# Designing a nanobody against a wasp acyl-CoA-binding protein homolog

The site on this acyl-CoA-binding protein homolog from Opiinae wasps poses a problem of mixed chemistry. Its largely helical surface sets aromatic and aliphatic side chains among charges of both signs, so a binder has to cover greasy patches without burying an unpaired charge. Every structure and binding effect described here was computed, and none was measured.

Target: MSLDQDFLKAAESVRNLAKRLLEVDALEFYALYKQATFGDINIERSSAKDHPAKAKWDQWNKKKGMSKDDAKKAYISFVNSTLPKYK

Starting nanobody: QVQLQESGGGLVQAGGSLRLSCTASGRTSNIQAMGWFRQAPGKEREFVATVSWSGGRTDYADSVKGRFTISRDNAKNTVYLQMNSLKPEDTAVYYCAASNYRGIFRASLMDYWGQGTQVTVSS

Predicted starting complex, target first:
């Protein structure tokens, strides 16, 4: 299976857990997904109007410099390490 | 940027039905999910329903299962919420939301929000 196919399969696995995820894990999945699909964050922090938007911005910004392919690998790895917490 | 526009809200008697629509415009090519949240006065915004753009998976809050149906028209970048058997506790402002992230359907992670449409269910 290609890296892209593995990434999409991992994203489907997170969907099944979506209601149960702790916010810290949900933010990490969000940030890695955004880095994997869009690359480095390209919006200003000042455009984030509330605490949830600032938290998303900050978490994505932490991934800056990671290539899209490396972010896909990190996403898959994080899914694999995280799923057992929620069985 | 993505703009979301809701329509279809209004006043209805208990037991009645309404259909909400939400149309996305702008840079919509990366939308992965759309859905609905609602907020009653003095309460936090709560999840109602979502549909994924790929595969068409739906999820519903337990309080609306069997009464509400979410559907989509990808060609029009539009989602619909058919609300049947409405109850006074369904009274709220209903917000359309969209995300570029597939798989996690919670308010803190939505990328785009509509301005809301009022639904009022009288007894």

Residues are numbered sequentially along each chain, without an antibody numbering scheme. All mutations are in the binder.

## 1. N30F+G103P

Binder Asn30, in CDR1, rested against target Phe38, while Gly103, in CDR3, grazed target Val14 and Arg15. With N30F+G103P, binding was expected to decrease relative to the starting design. No reliable pose emerged. Proline may have distorted the loop, but the mutations could not be separated.

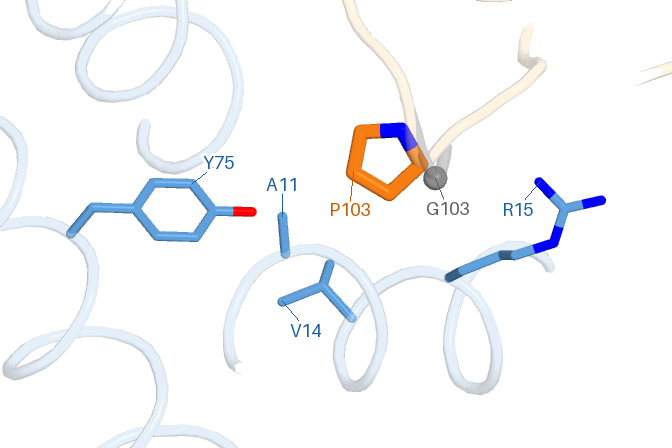
G103P near target Ala11, Val14, Arg15 and Tyr75, with the old residue gray, the new one orange and target residues blue. Here and below, any dashes link polar atoms that lie close in one sampled model; the text counts only contacts that most of the models share.

## 2. N30E+R57Y

Binder Asn30 touched target Phe38. In CDR2, Arg57 paired with target Glu12, hydrogen-bonded to Asn16 and lay against the like-charged Arg15. One would expect this variant to bind about as tightly as the starting design, which was retained.

Glu30 still touched Phe38, and Tyr57 kept only the Arg15 contact. Binder Ser52 lost its hydrogen bond to Arg15, while Asp59 gained a salt bridge to target Lys19. Gains and losses may have cancelled.

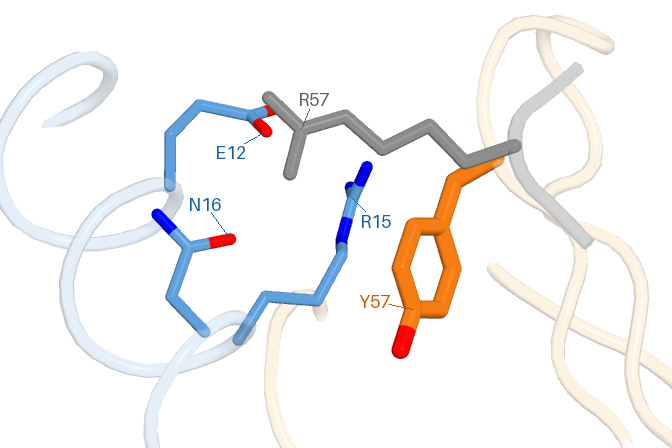
R57Y beside target Glu12, Arg15 and Asn16.

## 3. R57Y+R102D

Binder Arg57 and CDR3's Arg102 both paired with target Glu12, and Arg102 also lay against target Ala11 and Tyr33. The predicted effect of R57Y+R102D was to strengthen binding, and both were carried forward.

Asp102 formed a salt bridge and a backbone hydrogen bond with target Arg15, and the changes around Tyr57 recurred. Less positive charge near Arg15 plausibly helped, though neither mutation was tested alone.

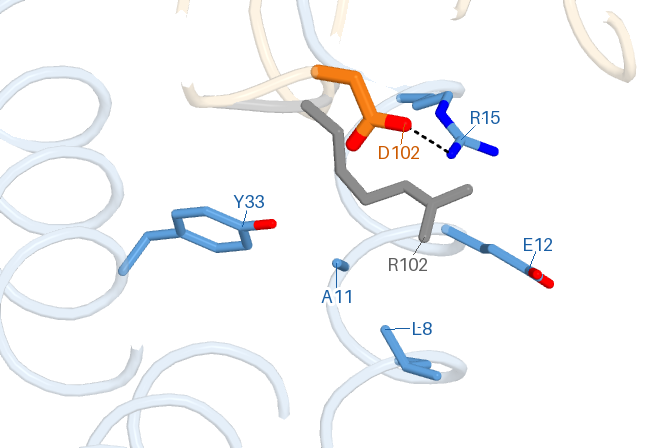
R102D among target Leu8, Ala11, Glu12, Arg15 and Tyr33.

## 4. D59E+G103E

Binder Asp59, in CDR2, paired with target Lys19, and Gly103 skimmed target Ala11, Val14, Arg15 and Ala18. Carrying D59E+G103E, the binder was predicted to be severely impaired relative to the best design so far. Its pose was uncertain. Since D59E preserved charge, crowding at position 103 was the likelier cause.

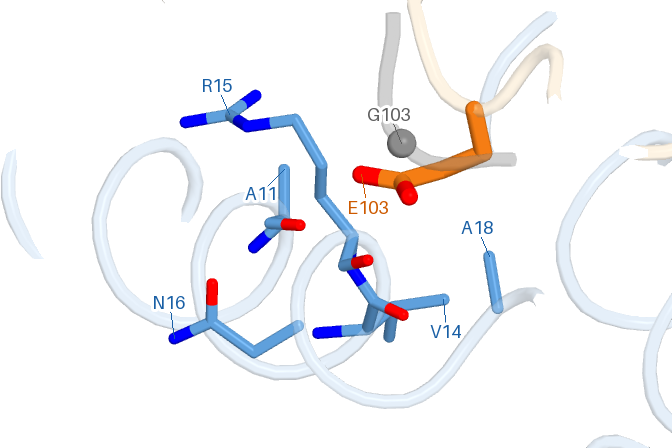
G103E near target Ala11, Val14, Arg15, Asn16 and Ala18.

## 5. Y101I

Binder Tyr101, in CDR3, sat among target Phe29, Tyr30, Tyr33 and Tyr75, hydrogen-bonding to the last. With Y101I, binding was expected to increase greatly, and this became the best design so far.

Ile101 nestled against Tyr30, Tyr33 and Lys34. Binder Gln32 and Asp102 now reached Tyr33, and Asp102 also met Ala11. A compact, branched hydrophobe probably let the loops settle closer, outweighing the lost hydrogen bond.

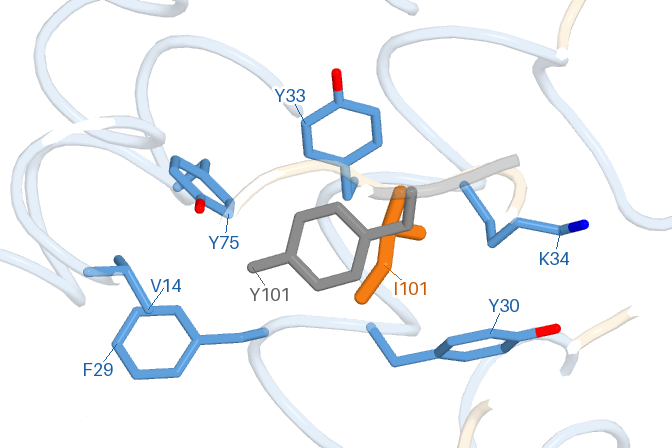
Y101I among target Val14, Phe29, Tyr30, Tyr33, Lys34 and Tyr75.

## 6. N30D

Binder Asn30 still leaned on target Phe38. One would expect the N30D variant to bind about as tightly as the best design so far, which stood. Asp30 made the same contact, and its charge apparently mattered little without a partner.

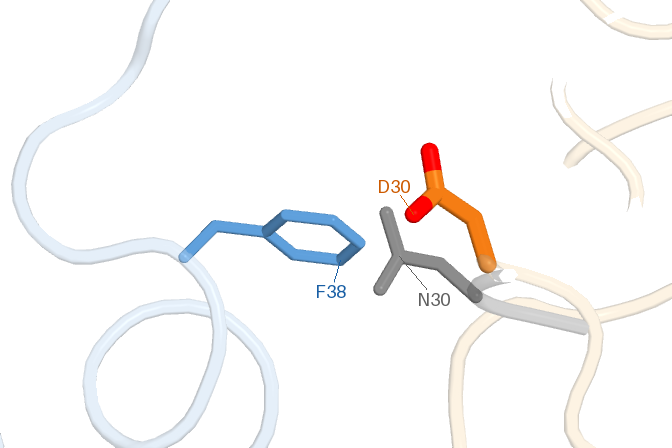
N30D beside target Phe38.

## 7. Q32E+N100E

Binder Gln32, in CDR1, touched target Tyr33. Asn100, in CDR3, hydrogen-bonded to target Lys34 and lay against it and Phe38. These mutations were predicted to leave binding roughly as it was, and were not kept.

Glu32 added a hydrogen bond to Tyr33, and Glu100 formed a salt bridge with Lys34. The cost of stripping water from two carboxylates may have offset these bonds.

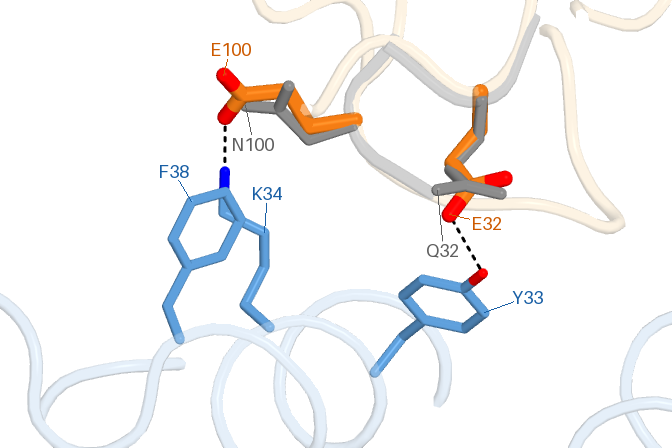
Q32E and N100E beside target Tyr33, Lys34 and Phe38.

## 8. N100E+D102R

Binder Asn100 contacted target Lys34 and Phe38, while Asp102 touched Ala11 and Tyr33 and paired with Arg15. Carrying N100E+D102R, the binder was predicted to improve, and both mutations were adopted.

Glu100 paired with Lys34. The restored Arg102 bridged to target Glu12 and stretched along Leu8, Ala11 and Tyr33. Binder Gln32 lost Tyr33, and framework Tyr60 lost a backbone hydrogen bond to target Lys19. Arginine's reach may have suited the loop once Ile101 was present, but neither mutation was isolated.

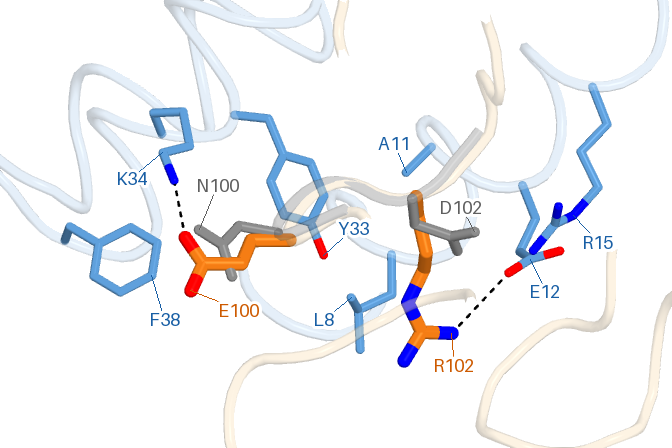
N100E and D102R among target Leu8, Ala11, Glu12, Arg15, Tyr33, Lys34 and Phe38.

## 9. G103D

Binder Gly103 lay lightly against the target helix from Ala11 to Ala18. With G103D, binding was expected to fall sharply relative to the best design so far.

Asp103 nonetheless touched Ala11, paired with Arg15 and hydrogen-bonded to the Glu12 backbone. Binder Arg102 gained a hydrogen bond to the Leu8 backbone, but left Ala11 and came near the like-charged Arg15. The loop probably needed glycine's small size or flexibility, consistent with trials 1 and 4.

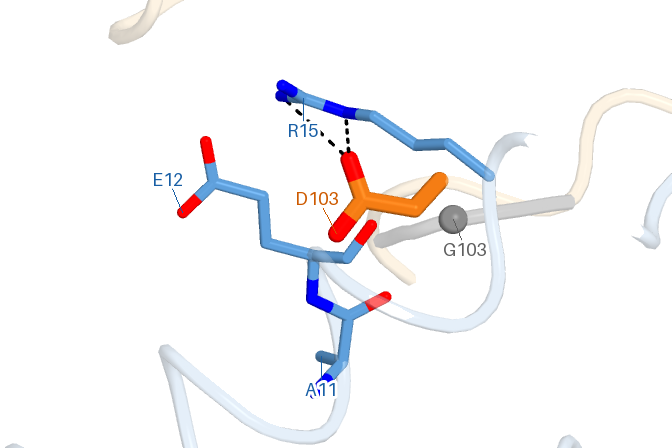
G103D beside target Ala11, Glu12 and Arg15.

## 10. I104L+L109E

In CDR3, binder Ile104 contacted target Val14, Leu21 and Phe29, and Leu109 contacted Ala26, Leu27, Tyr30 and Lys56. One would expect this variant to bind far more weakly than the best design so far. It gave no trustworthy pose. A carboxylate on a mostly nonpolar patch was the obvious suspect, although the changed branching at 104 could have contributed.

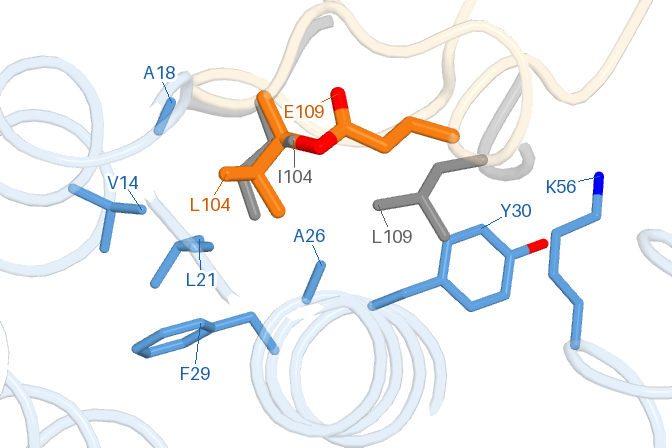
I104L and L109E laid onto the earlier design's pose, near target Val14, Ala18, Leu21, Ala26, Phe29, Tyr30 and Lys56.

## 11. I101L+M110R

Binder Ile101 fitted against target Tyr30, Tyr33 and Lys34, and the backbone of CDR3's Met110 hydrogen-bonded to target Lys56. The predicted effect was to weaken binding greatly, and the pair was dropped. The complex could not be modelled reliably. Leucine may have fitted poorly, or arginine may have been repelled by Lys56.

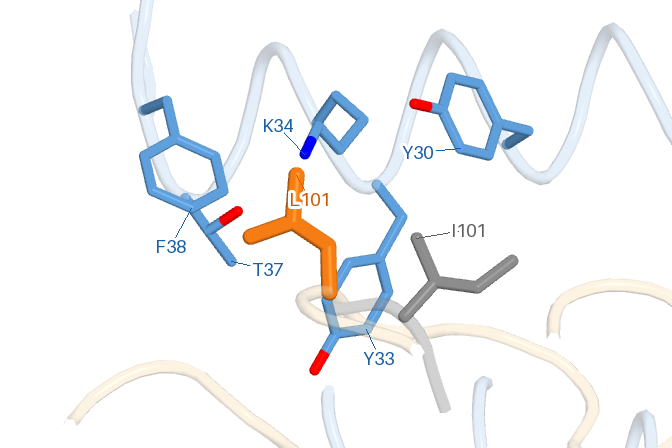
I101L laid onto the earlier design's pose, near target Tyr30, Tyr33, Lys34, Thr37 and Phe38.

## 12. Y57W

Binder Tyr57 lay against target Arg15. Carrying Y57W, the binder was predicted to be essentially unchanged, so tyrosine stayed. Trp57 kept that contact while binder Arg102 lost target Ala11. The larger ring apparently added little.

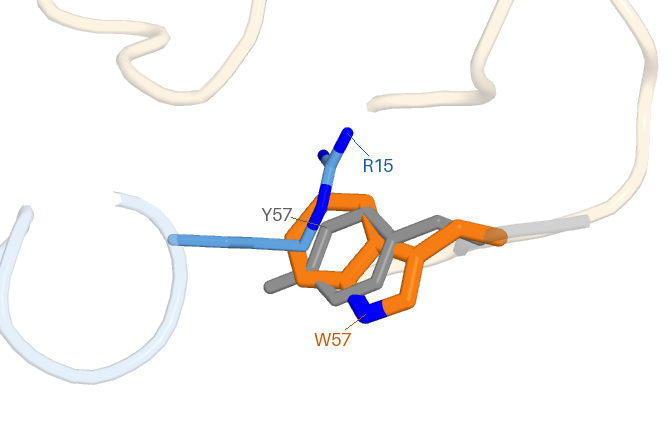
Y57W beside target Arg15.

## 13. Y57D

Target Arg15 was again binder Tyr57's only partner. With Y57D, binding was expected to stay about level, and the best design so far stood. Asp57 formed a salt bridge with Arg15 but approached target Glu12, so attraction and repulsion may have balanced.

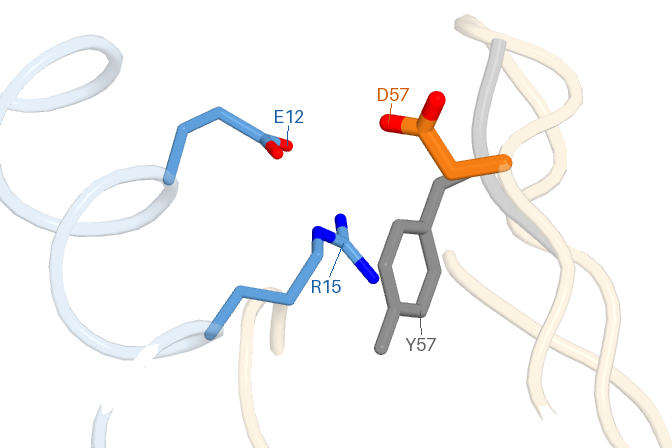
Y57D near target Glu12 and Arg15.

## 14. R102F+L109V

Binder Arg102 spanned target Leu8, Ala11 and Tyr33 and paired with Glu12, while Leu109 reached Ala26, Leu27, Tyr30 and Lys56. One would expect this variant to bind more weakly than the best design so far.

Phe102 touched Ala11, Glu12, Arg15 and Tyr33 but offered no salt bridge, and Val109 fell short of Lys56. Binder Arg106 also lost target Ala26, though Ile104 gained Ala18. Either mutation could have accounted for the decline.

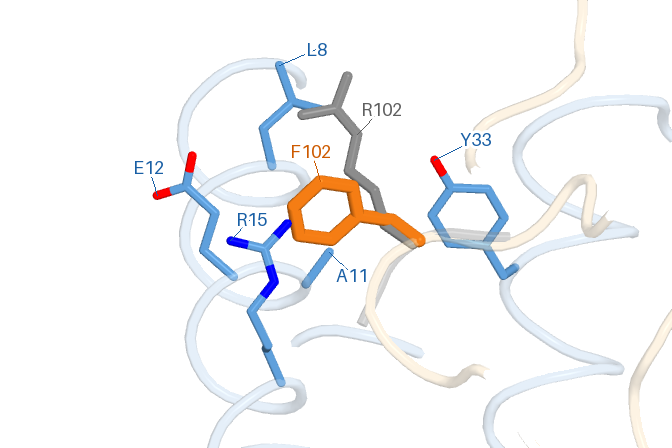
R102F among target Leu8, Ala11, Glu12, Arg15 and Tyr33.

## 15. R102S+D111L

Binder Arg102 held the salt bridge to target Glu12. Asp111, in CDR3, paired with target Lys34 and hydrogen-bonded to Tyr30. The predicted effect of R102S+D111L was to weaken binding severely, so neither was kept. No dependable pose was found, plausibly because two charged anchors disappeared at once.

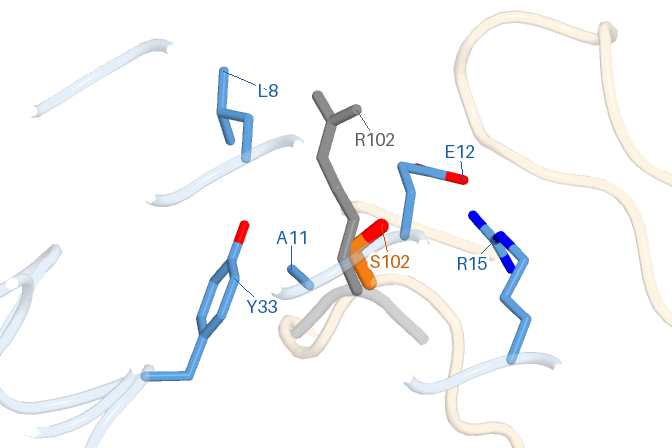
R102S laid onto the earlier design's pose, near target Leu8, Ala11, Glu12, Arg15 and Tyr33.

## 16. N30Q+Y57T

Binder Asn30 touched target Phe38, and Tyr57 touched Arg15. Carrying N30Q+Y57T, the binder was predicted to be about level with the best design so far, which remained. Gln30 retained Phe38, while Thr57 only brushed Arg15, suggesting that the ring contributed little.

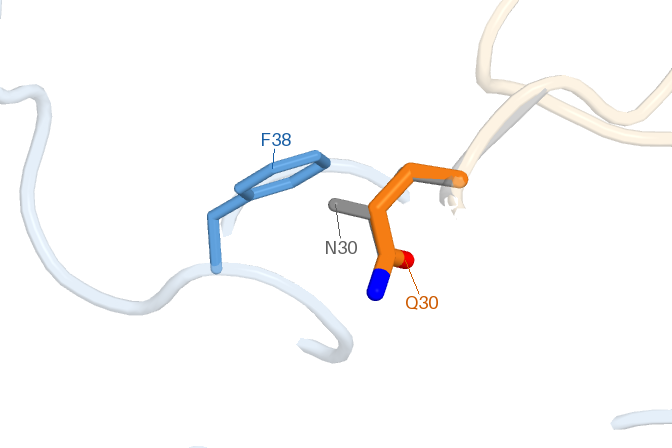
N30Q beside target Phe38.

## The resulting design

The best design came from trial 8 and differed from the start by R57Y+N100E+Y101I. It had a confidently modelled interface and was predicted to bind far better than the starting nanobody.

Final nanobody: QVQLQESGGGLVQAGGSLRLSCTASGRTSNIQAMGWFRQAPGKEREFVATVSWSGGYTDYADSVKGRFTISRDNAKNTVYLQMNSLKPEDTAVYYCAASEIRGIFRASLMDYWGQGTQVTVSS

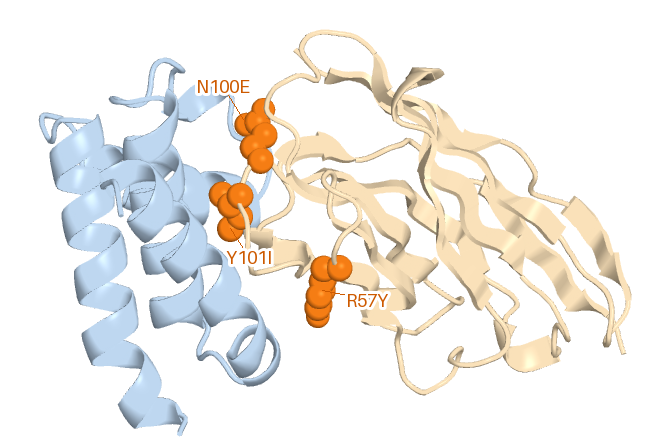
The final complex, with the target pale blue, the binder pale orange and side chains that differ from the start as orange spheres.

## What this target wants

The predictions favor an interface carried by CDR3, with aliphatic side chains on the nonpolar patches. Binder Ile101, against target Tyr30 and Tyr33, gave the clearest gain. Ile104 and Leu109 are worth keeping, although they were changed only in pairs.

Around these, the favored design matched charges: binder Glu100 and Asp111 with target Lys34, Arg102 with Glu12, and Asp59 with Lys19. Binder Arg106 and Ser108 engaged target Glu23 but were never varied. Position 30 tolerated several polar residues, and position 57 accepted aromatic, acidic or small polar ones.

The predictions argue against replacing Gly103, even when a new salt bridge forms. More tentatively, they disfavor charge at 109, arginine at 110, and uncharged residues at 102 and 111.